# Designing an antibody Fv against a bacterial cupin type-2 domain-containing protein

The target was a bacterial cupin type-2 domain-containing protein: MGNLWQLPDPLPDQEQFDLLLQNSNITLERIVSSGQITPAGEWYDQDRAEWVVLLQGKAEITYDTGELISLNQGDYLLIPARKKHRVTFTSQQPPCIWLALHFS

The starting Fv, numbered sequentially along each chain, was: VH: QVQLVQSGAEMKKPGSSVKVSCKASGGSFDDYAFDWVRQAPGQGLEWMGGINLEFDFIKYAEKFQGRLTITADRATNTAYMELSSLRFEDTAIYYCARRSNEPYTSYVLGYWGQGTLVTVSS VL: DIVMTQSPLSLPVTPGEPASISCRSNQSLSRSRGANFLNWYLQRPGQSPQVLIYFASRRLPGVPDRFSGSGSGTDFTLKISRVEAEDVGVYYCMQDLDLPRTFGPGTKVDIK

Predicted structure:
């Protein structure tokens, strides 16, 4: 049994990634963010689609099209494979807790 | 602090099986995930598979599928691997390892047993 | 399977001098958020492996700051700023992105 709301104390300076479940088709992980964002001028471009829910905190994701998506607690999003995106905001108080499912 | 203690060295003949145990003790975290990694003499590390009792799944590297069985006993906090149809190439040191949680991530093998030498010879 | 390579495979060093070990993968080890799922392990003579660096650049508590990791995507480097006698052993990179987990072939660091 685990608890997604139990966080490291103190939080690391960089995002925390925890593997929850993995097989050949999926990876399920928890991500903890506290103010970290994608560096200016950088974009994430991943081979797998990602379904992600924000369990705690507030965040923003921006696509290379300029579309900005604000996420509040409980909001979820599908990021298609090879869709360029940046994380442009993550709250610190409270920190963000994300549950991310990567699949093919 | 977490300690992993493995069973002793084994001398085996080709075609037989070996079962290696790994008992975990100590530490302040509750984790039922074990990985097995082997190292042939003079060679590098090779991941064989792992078990996660919390989520009830087992993973084997394709190379070992059909010959390797990984089990664990919650009551004794002990993991086991059994490798059947042994060949000379299976001569190696077999390590158990556990993933760390805090302050790190479960994406790292933070705790390792002392290793168990299995020698396959006729 | 993700294939990991390392260079050099053997690295004789003089104590007090720097050392650098390269690790490459045949697939990107990066996932969302730019994290690189690449770890570095040291196996000292006669000992079990121990982790030094995770996520390409993060040192575990207690690992001396003379060890540093860098790189992203498919190319990674472990540097030792000043090699000490206790740093002798075999260094392995390992990807933890996908199954099966795979290690590089190892780099043996030894005193000249």

All structures and outcomes described here were computed, so they are plausible predictions that no measurement has verified.

## The VH loops and the target's F17–L19 strand

The first mutant was VH E54D+S106Y. VH E54 had touched target M1 and hydrogen-bonded to the backbone of G2, while VH S106 had bonded to the backbone of target L19. Predicted binding after these mutations was far worse than that of the starting design. No reliable pose emerged, but a bulky tyrosine may not have fitted where serine approached the target's main chain.

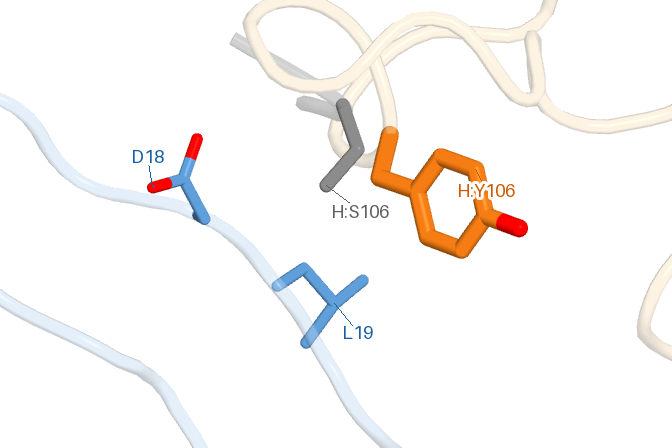
VH S106Y beside target D18 and L19, with the old side chain in gray, the new one in orange and target residues in blue. Dashes in these pictures mark polar contacts in a single prediction; the text goes by what most predictions agree on, which may be fewer bonds.

VH E102Q+Y107W changed a glutamate with no steady contact and a tyrosine that lay across target F17, D18 and L19 and hydrogen-bonded to E29. The mutant's predicted affinity decreased sharply. Its placement was uncertain, though tryptophan's larger ring and lack of a hydroxyl for target E29 offered a possible reason.

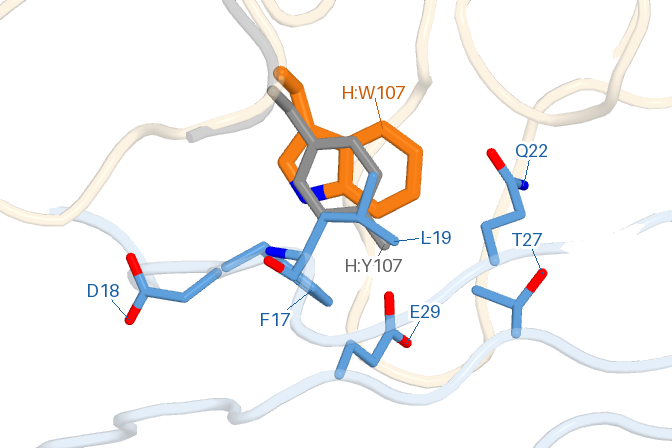
VH Y107W among target F17, D18, L19 and E29.

## The VL loops around target E29 and Q14

VH F55S+T105I was combined with VL R31K+S32G. VH F55 had grazed target L20, and VH T105 had bonded to the backbone of target F17. VL R31 had formed a salt bridge with target E29 and leaned on H102, while VL S32 made only glancing contacts. The modelled interface bound far worse. With no dependable pose, the cause stayed open, but keeping a positive charge at VL 31 was not enough in this combination.

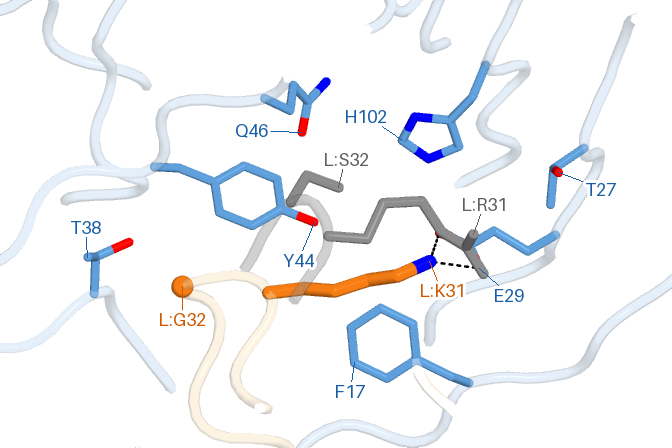
VL R31K+S32G near target E29, Y44 and H102.

In VL R58N+D98E, the original arginine had rested against target Q14 and hydrogen-bonded to it and to the E15 backbone. The aspartate had only brushed target Q22. Predicted affinity was greatly diminished versus the working design, still the starting sequence. The new contacts could not be trusted, but asparagine was plausibly too short to reach both of the arginine's partners.

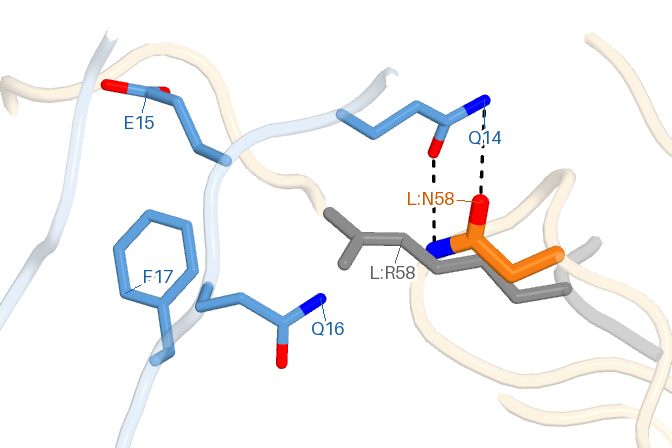
VL R58N beside target Q14, E15 and Q16.

VH Y32S+A33T+D56G came with VL F37Y. None of the three VH residues had steadily touched the target, whereas VL F37 had sat against target F17. Predicted binding was better than that of the working design, and all four mutations were carried forward. The new VL Y37 hydrogen-bonded to target E29, while VL R31 lost its salt bridge there and lay near the like-charged target R48. Offering a hydroxyl to the carboxylate may have helped, although the VH changes could also have contributed.

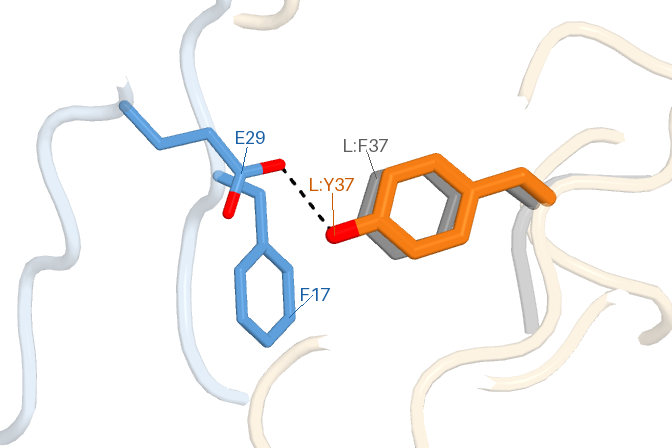
VL F37Y with target F17 and E29.

The next mutant joined VH E54V+Y107D to VL R31N+R101Y. VH E54 had bonded to the target's G2 backbone, and VH Y107 had engaged target F17–L19 and E29. VL R31 had bonded to target T27 and touched H102, and VL R101 had bonded to target Q22. Computed affinity fell steeply, and the model could not settle on a pose. Removing several hydrogen-bonding groups while putting an aspartate near target E29 was a likely burden.

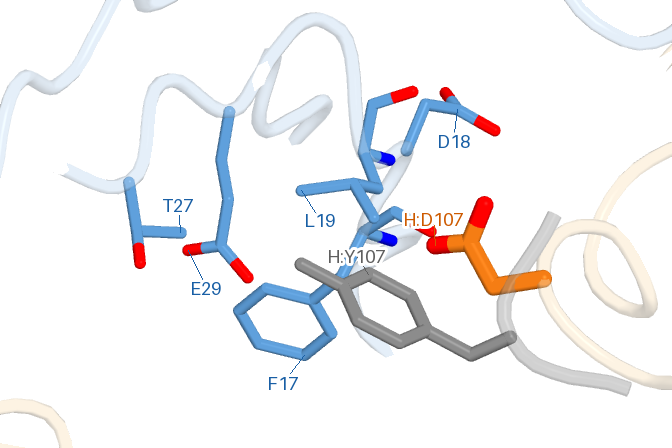
VH Y107D, laid onto the earlier design's pose, near target F17, D18, L19 and E29.

VH D31N was paired with VL R31T. The aspartate had made no lasting contact, and the arginine had touched target T27 and H102, close to R48. The interface was predicted to bind far worse. No trustworthy structure showed why, but losing arginine's reach may have cost more than any relief from repulsion by target R48.

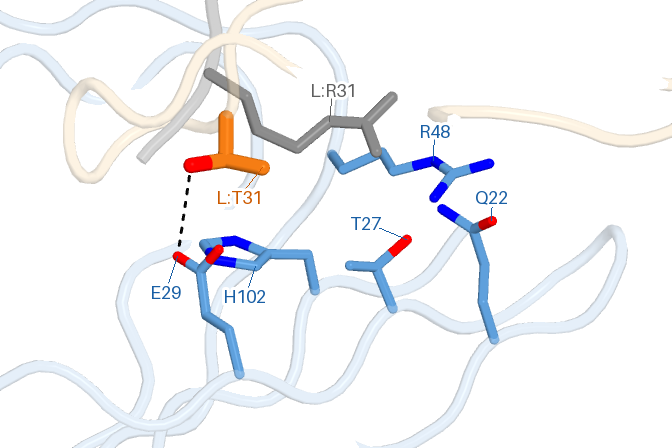
VL R31T near target T27, E29, R48 and H102.

VH R99P accompanied VL R31T+Y37F+R58N. VH R99 had no regular partner, while the VL residues had held target T27 and H102, E29, and Q14 and E15, respectively. Expected affinity was much diminished versus the working design. The pose was unresolved. Three polar VL contact residues had changed together, and proline could also have distorted CDR-H3.

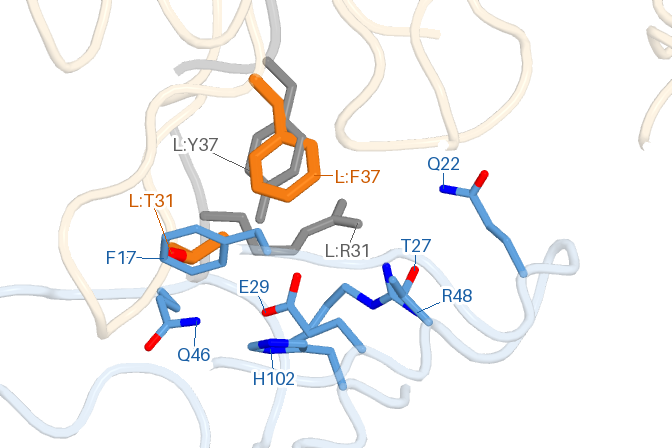
VL R31T+Y37F near target F17, T27, E29 and H102.

## The W98 pocket and the L20–N23 stretch of the target

VH F55Y+F57I was tried with VL R33K+L99W. The two phenylalanines had covered target L20, L21 and Q22, and VL L99 had touched target Q22 and N23. VL R33 had nestled among target F17, I31, Y44, V87 and W98, with a salt bridge to E15. Predicted binding was far worse than that of the working design. No clear pose was found, so a poor fit of these chemically similar but differently shaped side chains was only a guess.

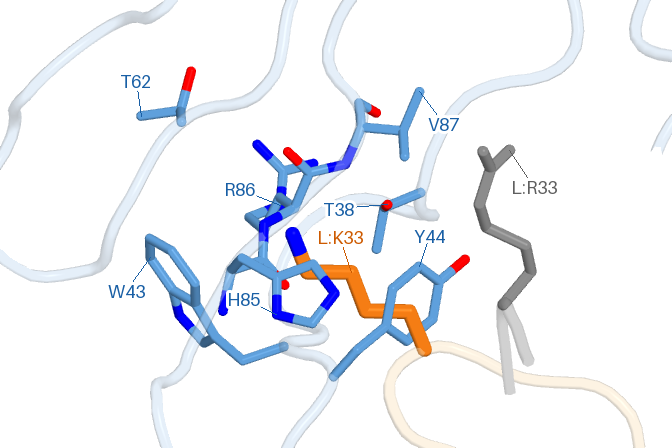
VL R33K, superimposed on the earlier design's pose, with target Y44, H85 and V87.

Another mutant carried VH F55L and VL R31G+Y37F+F55M. VH F55 had contacted target L20, and VL F55 target F17. VL R31 had met target T27 and H102, and VL Y37 had bonded to target E29. Modelled affidity decreased greatly. The complex could not be placed reliably, though losing two aromatic rings and two hydrogen-bond donors probably left less to hold it together.

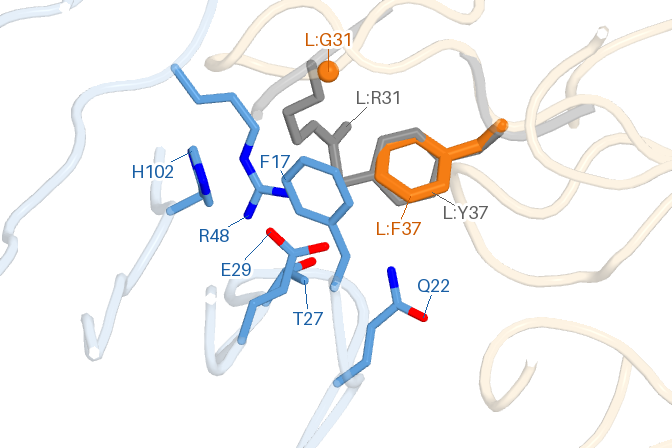
VL R31G+Y37F, laid onto the earlier design's pose, near target F17, T27, E29 and H102.

VH R99Y+N101D was combined with VL S30T+L97F. Of the old residues, only VL L97 had made a steady contact, through its backbone to target Q22. The modelled interface bound better, and this mutant became the working design. VL F97 kept the backbone bond, VL T30 brushed target D45 and Q46, and the VH pair still had no steady partner. VL R31 regained its salt bridge to target E29 and left the vicinity of R48, and the VL S32 backbone bonded to target Q46. VH S106, however, lost its bond to target L19. The benefit seemed indirect, perhaps a better-seated CDR-L1, and could not be assigned to one mutation.

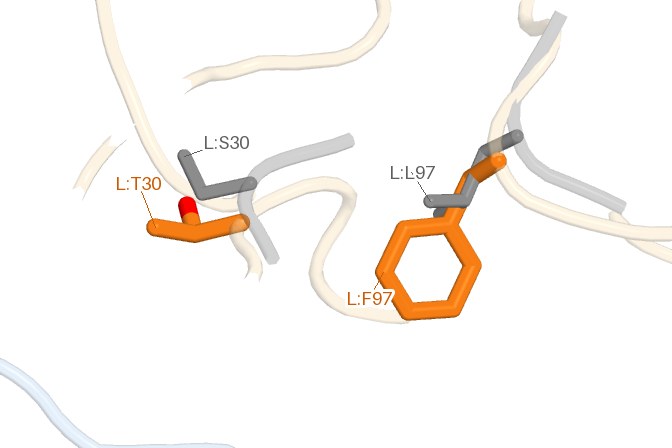
VL S30T+L97F, with no target residue close enough to be drawn.

VH Y107W came with VL T30S+R31E+R33K. VH Y107 had contacted target F17, L19 and E29, and VL T30 had skimmed target D45 and Q46. VL R31 and R33 had formed salt bridges with target E29 and E15, respectively, the latter while filling the pocket. Predicted affinity was greatly diminished versus the working design. The geometry was uncertain, but a glutamate facing target E29 would likely have turned attraction into repulsion.

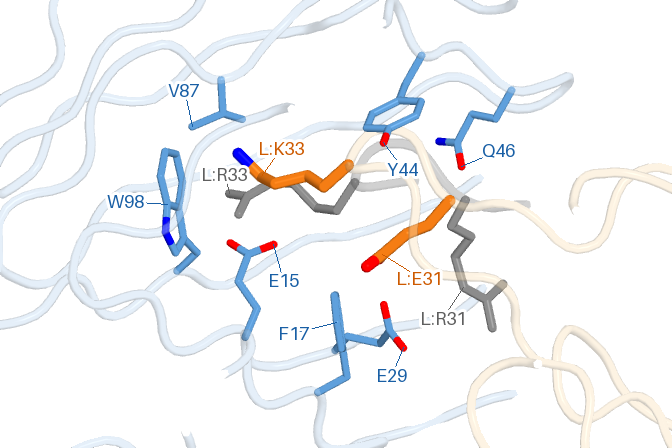
VL R31E+R33K, overlaid on the earlier design's pose, with target E15, F17, E29 and W98.

## CDR-H3, CDR-L3 and the tip of CDR-L1

VH T105L was paired with VL D96V. By then the threonine only grazed target Q16, and the aspartate had no steady contact. Predicted binding was better than that of the working design, and both mutations were kept. Neither new side chain steadily touched the target. Elsewhere, VH F55 met target L21, VH K59 bonded to target S24, and VH S106 recovered its bond to the target's L19 backbone, while VH Y107 lost contact with target F17. Direct contacts did not explain the gain, which may have come from a shift in loop shape.

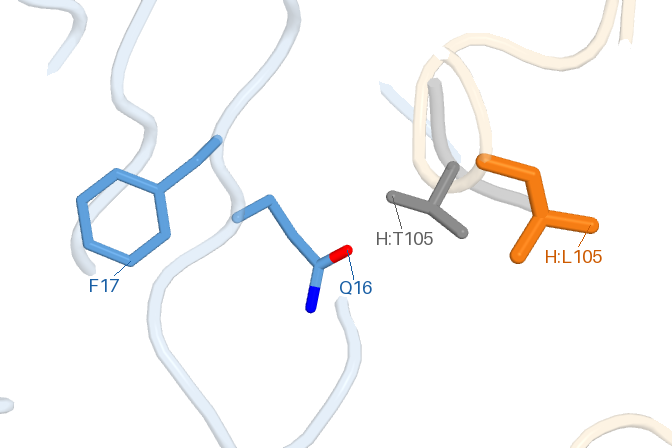
VH T105L near target Q16 and F17.

VL R33Y+L99T replaced the arginine that occupied the pocket and paired with target E15, and the leucine that lay against target Q22 and N23. The mutant's computed affinity decreased sharply. VL Y33 still sat among target F17, I31, V87 and W98 and hydrogen-bonded to E50, but the E15 salt bridge was gone. VL T99 touched only target Q22. Filling the pocket was apparently insufficient, with the lost charge, the smaller CDR-L3 side chain or both as likely causes.

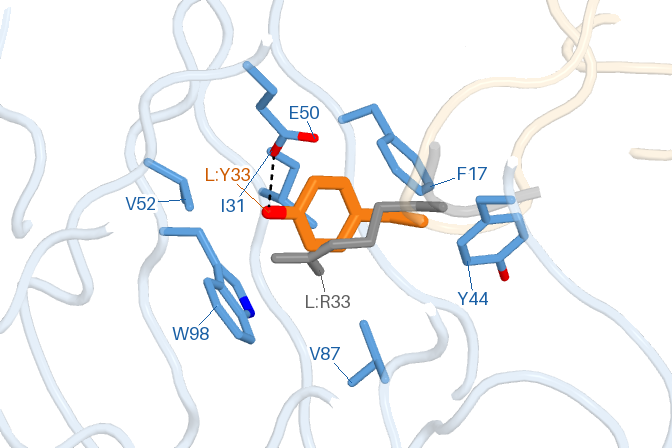
VL R33Y among target F17, I31, E50, V87 and W98.

VH Y107G was joined to VL R33I+L99F+R101L. VH Y107 had engaged target L19 and E29, and VL R33 the pocket and target E15. VL L99 had touched target Q22 and N23, and VL R101 had bonded to that same Q22. The interface was predicted to bind far worse. No credible pose resulted, but none of the replacements could supply a side-chain hydrogen bond or salt bridge, which probably mattered.

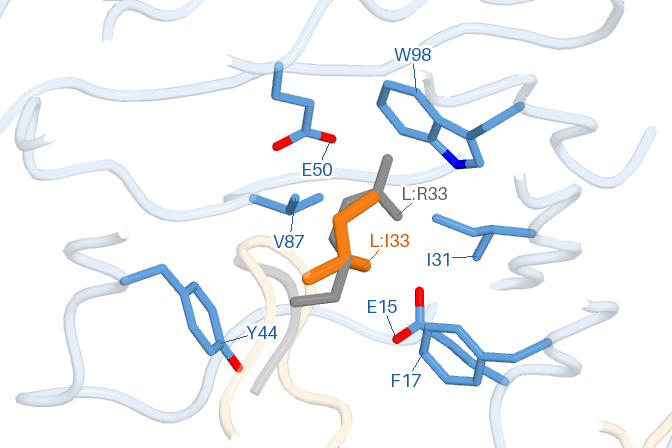
VL R33I with target E15, F17, I31, V87 and W98.

VH Y104K was tried with VL G34A+R58H+L99T. The VH Y104 backbone had bonded to target D18, and VL G34 had lightly touched target Y44. VL R58 had held target Q14 and E15, and VL L99 target Q22 and N23. Expected affinity was much diminished versus the working design. VH K104 lay against target Q16 without the D18 bond, and VL A34 still only brushed target Y44. VL H58 bonded to target Q14 but not E15, and VL T99 again missed target N23. Several small losses plausibly added up.

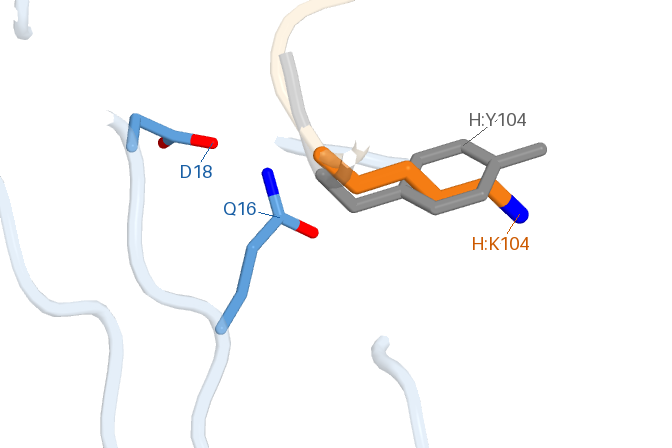
VH Y104K beside target Q16 and D18.

## The whole interface

The best design carried VH Y32S+A33T+D56G+R99Y+N101D+T105L and VL S30T+F37Y+D96V+L97F. It was predicted to bind far better than the starting design, and its interface was modelled with confidence.

Its sequence was: VH: QVQLVQSGAEMKKPGSSVKVSCKASGGSFDDSTFDWVRQAPGQGLEWMGGINLEFGFIKYAEKFQGRLTITADRATNTAYMELSSLRFEDTAIYYCARYSDEPYLSYVLGYWGQGTLVTVSS VL: DIVMTQSPLSLPVTPGEPASISCRSNQSLTRSRGANYLNWYLQRPGQSPQVLIYFASRRLPGVPDRFSGSGSGTDFTLKISRVEAEDVGVYYCMQVFDLPRTFGPGTKVDIK

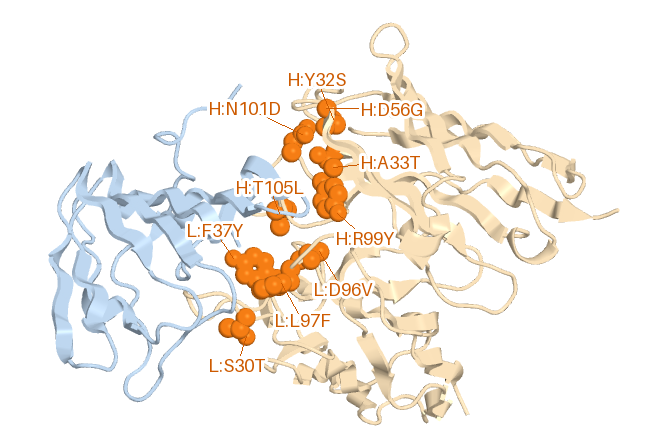
The whole final complex, with the target in pale blue, the binder in pale orange and side chains that differ from the start as orange spheres.

The predictions favored long, positively charged side chains at three VL positions. R31 paired with target E29, R33 combined a salt bridge to target E15 with contact in the hydrophobic W98 pocket, and R58 spanned target Q14 and the E15 backbone. They also favored tyrosines at VH 107 and VL 37, whose hydroxyls suited target E29.

Along the target's F17–S24 stretch, the favored design kept a small hydrogen-bonding residue at VH 106, phenylalanines at VH 55, VH 57 and VL 55, leucine at VL 99, and an arginine at VL 101 for target Q22. Most of the retained mutations lay at positions with little direct contact, making these the more promising places to vary.

The predictions disfavored mutants that replaced the contacting VL arginines, even with lysine, exchanged VH Y107 or VL L99, or added bulk at VH 106. Because every mutant carried several mutations, each of these single-position preferences remained an inference.